Reshaping a nanobody against an acyl carrier protein

The starting design is a nanobody set against a largely helical surface of an acyl carrier protein from Kitasatospora. The structures here are computed, so read every effect on binding as a prediction, not a measurement.

Target: MTDIASEQIPDVISQLVNLIAPTKKDRIGPDTKLVSELGYHSLAMVQMGLTLEDVFEFDGLPQERASALETVQEITDLVRELLDEGEGVLPTVDHLQSIVVPLGGDWPPAS

Starting nanobody: DVQLVESGGGLVQPGGSLRLSCAASESIESLGVMAWYRQGPGEQRELVAVIISGGAQVYADSVKGRFTISRDNAKNMVYLLMSNLRPEDTAVYYCNRSPRFPWGQGTQVTVSS

Numbering is sequential along each chain, with no antibody scheme. In CDR1, V33 rests on target L50. CDR2's V50 meets target V46, and V58 meets target S42 and L43. Framework L47 covers target L43 and Q47, while Q44 hydrogen-bonds to the backbone of target P102. In CDR3, P99 and R100 face the target's acidic stretch around D54.

Residues belong to the nanobody unless marked as the target's. Each mutant is compared with the reference, the best design so far.

1. Q: V50 rests on target V46, R97 grazes target L50, and P99 meets target D54. What is the predicted binding outcome of V50F, R97V and P99K? A: A large reduction. The mutant has no reliable placement, so its contacts cannot identify a culprit.

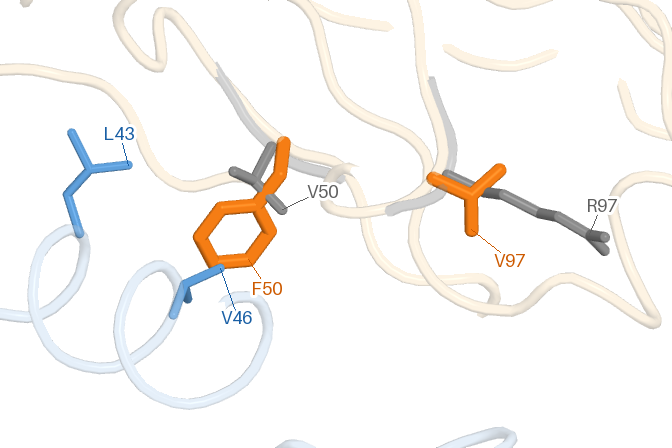
V50F and R97V overlaid on the reference pose near target L43 and V46, with old side chains gray, new ones orange and target residues blue. Dashes in these pictures mark polar contacts in a single prediction; only those that persist from model to model count as bonds in the text.

2. Q: I52 brushes target V46, and S98 brushes target L50 and E53. Is the predicted effect of I52V with S98Y enhancing, neutral or detrimental? A: Strongly detrimental. Docking becomes uncertain; tyrosine may be too bulky at the base of CDR3.

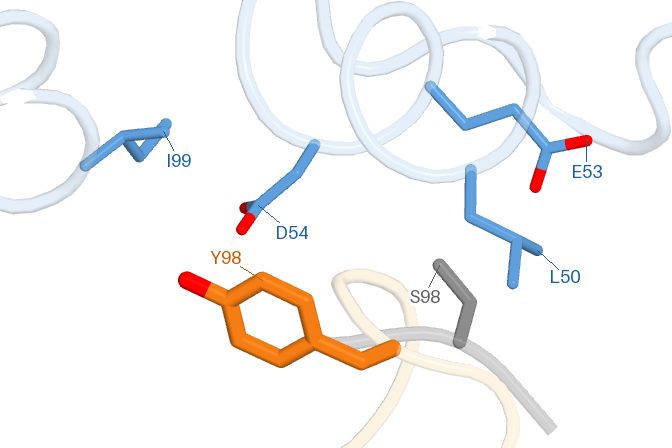
S98Y overlaid on the reference pose near target L50, E53 and D54.

3. Q: V33, V50 and V58 cover target L50, V46 and L43, which Y59 also skims. Which way do V33S, V50W, V58W and Y59W shift predicted affinity? A: Sharply downward. No dependable complex emerges, perhaps because tryptophans crowd a patch that valines fit.

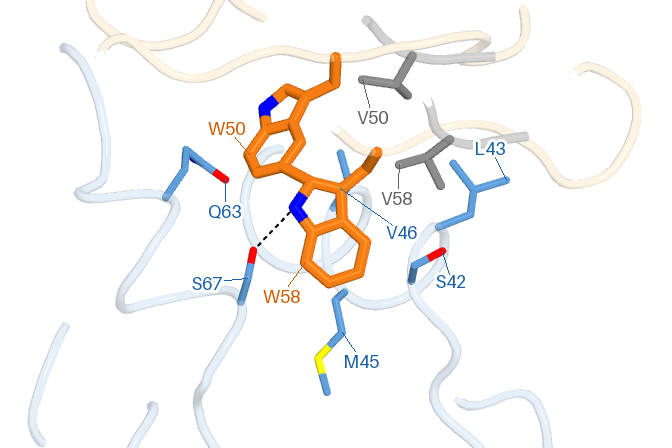
V58W and V50W near target S42, L43 and V46.

4. Q: V33 sits on target L50, and Y59 skims target L43. How does predicted affinity change with V33I and Y59R? A: It falls. R59 still skims target L43 and R97 gains a salt bridge to target E53, but I33 holds no consistent contact, which may explain the loss.

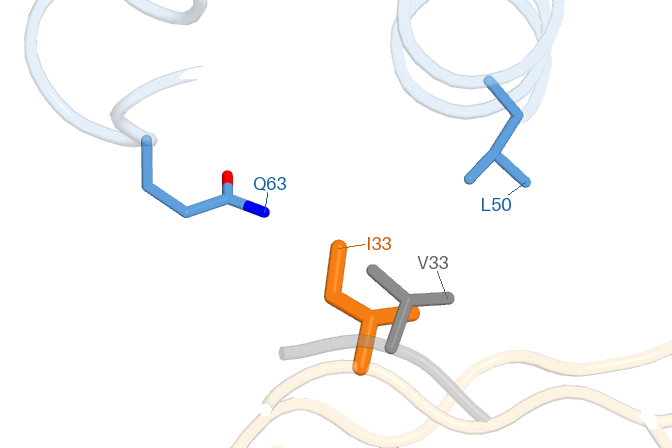
V33I near target L50 and Q63.

5. Q: V50 and V58 cover target V46 and L43, P99 meets target D54, and R100 pairs with target D59. Is predicted binding better after V50T, V58L, P99R and R100F? A: No, much worse. With both CDR2 and CDR3 altered and no trustworthy pose, the cause is unclear.

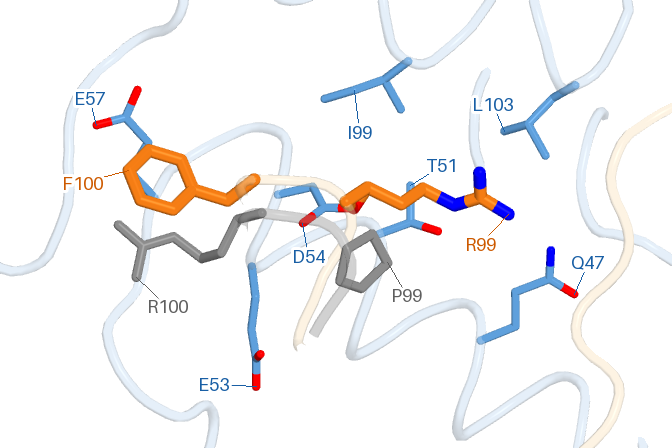
R100F and P99R near target E53, D54 and E57.

6. Q: V58 meets target S42 and L43, while S98, P99 and R100 line the acidic stretch. What is the predicted outcome of V58T, S98A, P99A and R100I? A: A large reduction. The placement is unreliable; removing a positive charge beside the acids without adding another may contribute.

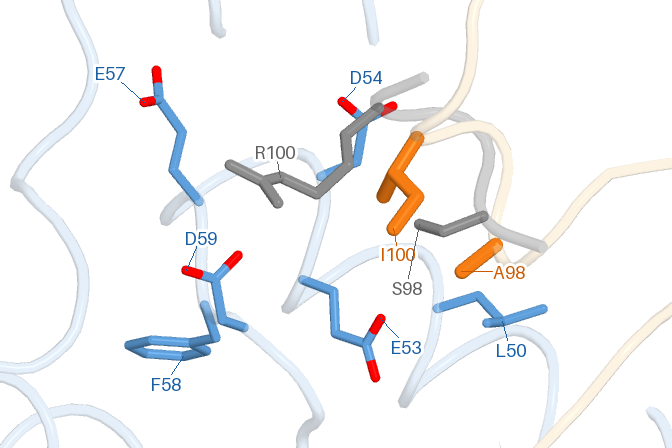
R100I and S98A overlaid on the reference pose near target E53, D54 and D59.

7. Q: V33 rests on target L50, G55 has no regular partner, S98 grazes target L50 and E53, and P99 meets target D54. How would you classify the predicted effect of V33K, G55D, S98G and P99T? A: Enhancing, and all four enter the reference. K33 keeps target L50 and adds a salt bridge to target E53, as does R97. T99 hydrogen-bonds to target D54, including through its backbone, where proline has no amide hydrogen to give. G98 touches only lightly and D55 stays free. These new polar bonds plausibly drive the gain, though no substitution is isolated.

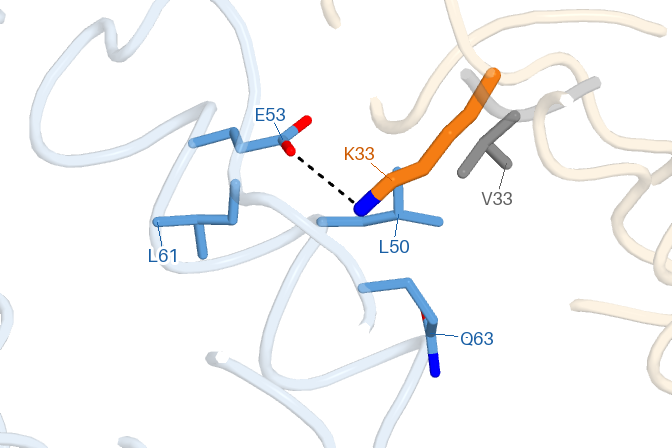
V33K near target L50 and E53.

8. Q: K33 and R97 pair with target E53, V58 covers target L43 and V46, and T99 bonds to target D54. In which direction do K33R, V58N, R97K and T99R move predicted affinity? A: Steeply downward. No convincing pose remains despite ample positive charge, suggesting that side-chain shape also matters.

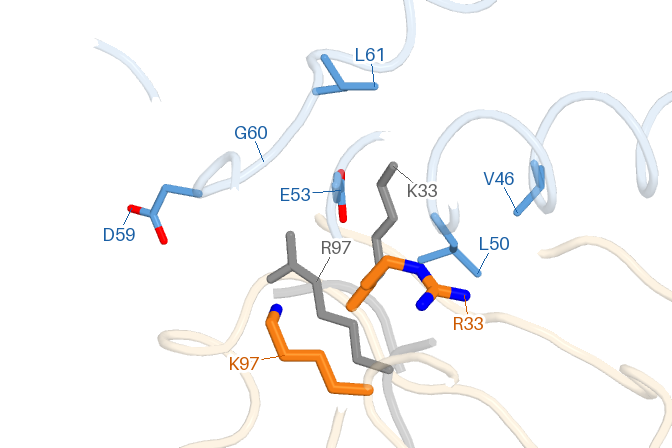
K33R and R97K overlaid on the reference pose near target L50, E53 and D59.

9. Q: K33 spans target L50 and E53, and T99 holds target D54. What happens to predicted affinity with K33Y and T99K? A: It plunges, and docking is uncertain. Tyrosine cannot form lysine's salt bridge, and lysine may be too long to replace threonine.

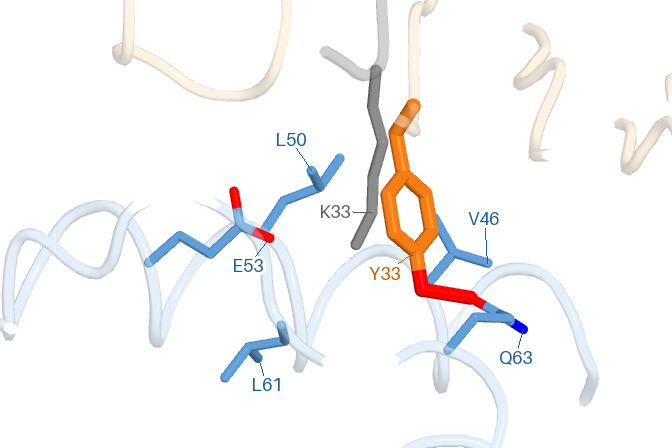
K33Y near target L50 and E53.

10. Q: T99 hydrogen-bonds to target D54, while R100 salt-bridges to it and bonds to the backbone of target F58. Is predicted binding better after T99H and R100L? A: No, worse. H99 keeps the backbone bond and reaches target I99, but L100 only brushes target D54. That aspartate loses two side-chain partners, a likely cost.

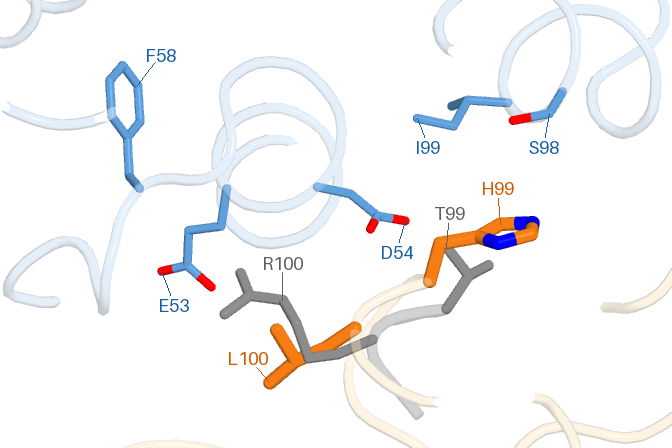
T99H and R100L near target D54, F58 and I99.

11. Q: R100 holds target D54 and F58, while F101 has no regular partner. What is the predicted outcome of R100L with F101P? A: An improvement, and both are kept. The pose shifts: L100 lies against target D54 and I99, and P101 meets target S98. K33 adds a salt bridge to target D54, Y37 reaches target L103, and T99 reaches target T51, while CDR2 gives up some contacts. R100L also appears in mutant 10, so its value seems to depend on its neighbours.

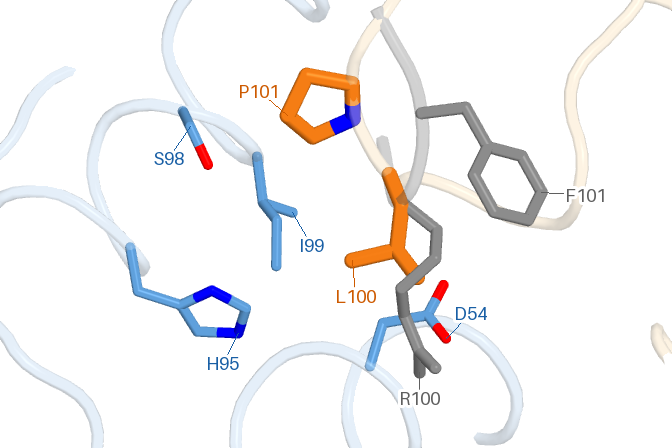
R100L and F101P near target D54, S98 and I99, with the earlier binder overlaid on the mutant's pose.

12. Q: K33 now pairs with target E53 and D54, and L100 covers target D54 and I99. Is the predicted effect of K33V with L100R enhancing, neutral or detrimental? A: Severely detrimental. V33 retains only target L50. R100 salt-bridges to target D54 but leaves target I99, and W103 loses target L103. One new salt bridge apparently cannot repay these losses.

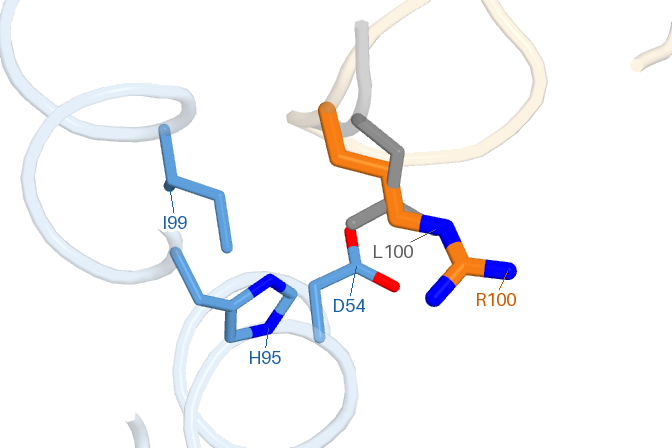
L100R near target D54, H95 and I99.

13. Q: V50 lies against target L50, and P101 against target S98. Which way do V50H and P101R send predicted affinity? A: Far downward. The mutant cannot be placed reliably; larger, polar side chains may suit neither spot.

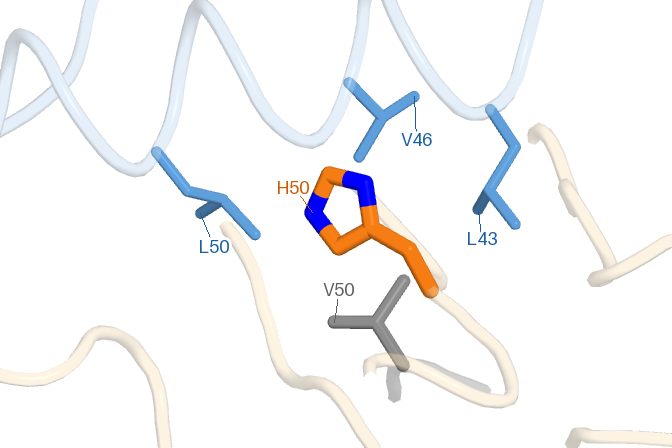
V50H near target L43, V46 and L50.

14. Q: G32 in CDR1 and I52 and Q57 in CDR2 make no lasting contact. How does predicted affinity change with G32P, I52L and Q57K? A: It rises, and all three join the reference. L52 brushes target L50, while P32 and K57 remain free. The contacts hardly explain the gain; proline might stiffen the loop carrying K33.

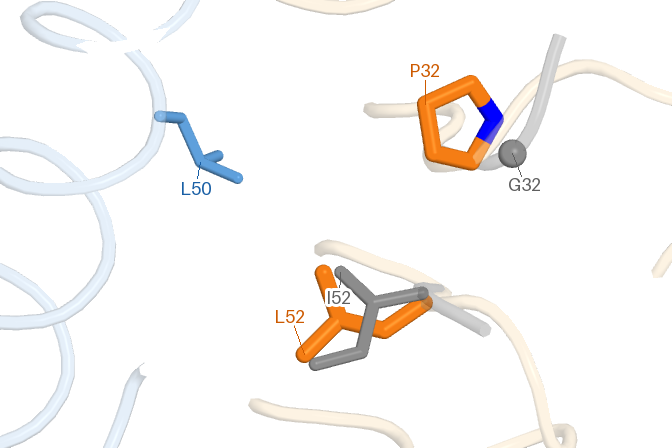
I52L and G32P with target L50.

15. Q: K33 pairs with target E53 and D54, and T99 meets target T51 and bonds to target D54. Is predicted binding better after K33V and T99V? A: No, far worse. V33 keeps target L50, and V99 keeps the backbone bond while touching target I99 and L103. Both salt bridges and the hydroxyl's bond vanish, and Y37 and W103 leave target L103. Nonpolar contact seems a poor replacement for partnering the acids.

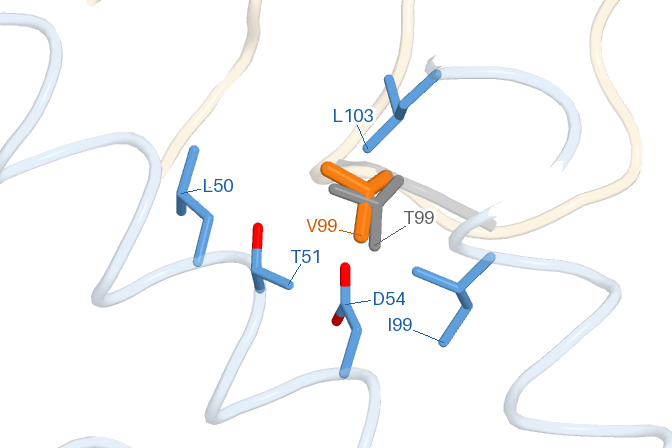
T99V near target T51, D54 and I99.

16. Q: Y59 skims target L43, L100 covers target D54 and I99, and P101 meets target S98. What is the predicted outcome of Y59V, L100A and P101L? A: A large reduction. The new residues keep similar partners, and A100 adds a backbone bond to target D54. However, K33 loses that aspartate and W103 loses target L103, so leucine and proline may help position the wider interface.

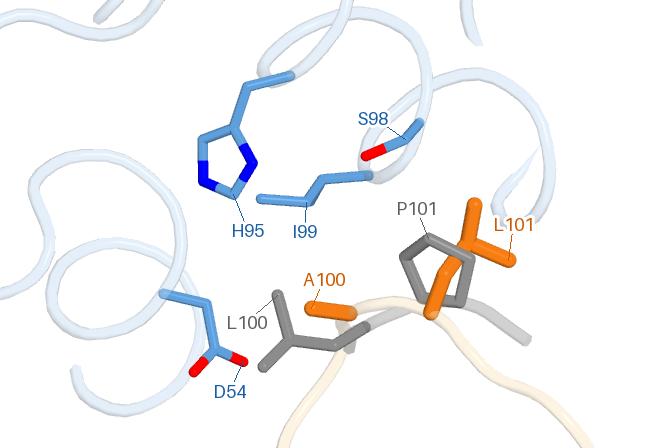
L100A and P101L near target D54, S98 and I99.

17. Q: V50 grazes target L43 and L50, V58 covers target L43 and V46, and L100 covers target D54 and I99. How would you classify the predicted effect of V50A, V58N and L100M? A: Detrimental. M100 additionally reaches target H95 and L52 gains target V46, but A50 touches only lightly and N58 loses target L43. Thinner hydrophobic cover there is a plausible cause.

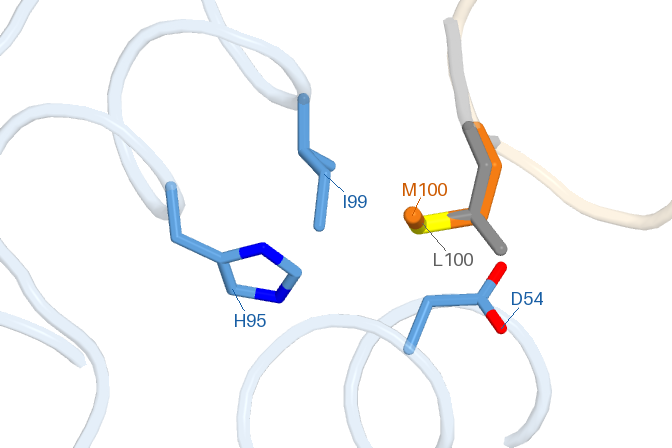
L100M near target D54, H95 and I99.

18. Q: K33 pairs with both target E53 and D54, G98 brushes the latter, and P101 meets target S98. Where do K33Y, G98H and P101R take predicted affinity? A: Sharply downward, without a dependable pose. Losing lysine's charge and crowding CDR3 could both contribute.

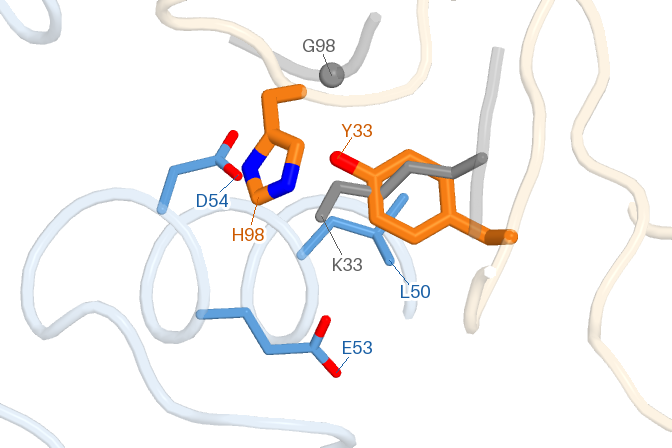
K33Y and G98H near target L50, E53 and D54.

The best design is mutant 14, predicted to bind far better than the start, with a confidently modelled interface. It carries G32P, V33K, I52L, G55D, Q57K, S98G, P99T, R100L and F101P.

Final nanobody: DVQLVESGGGLVQPGGSLRLSCAASESIESLPKMAWYRQGPGEQRELVAVILSGDAKVYADSVKGRFTISRDNAKNMVYLLMSNLRPEDTAVYYCNRGTLPPWGQGTQVTVSS

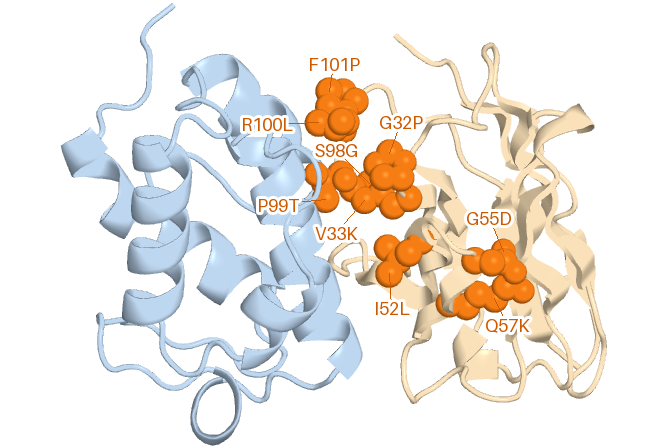
The final complex, with the target pale blue, the nanobody pale orange and changed side chains as orange spheres.

The predictions favor polar partners for the target's acids, surrounded by compact hydrophobic contacts. Lysine at 33 lays its carbon chain on target L50 and its charge beside target E53 and D54. Threonine at 99 hydrogen-bonds to target D54 through both backbone and side chain. Leucine at 100 and proline at 101 together cover target I99 and S98. L47 and V58 cover target L43, with V58 also on target V46, while framework Y37, Q44 and W103 hold the region around target L103.

Because substitutions come in groups, the cautions are inferences. The predictions disfavor removing the lysine at 33, long basic residues at 99, bulky ones at 50 or 98, and replacing the valine at 58.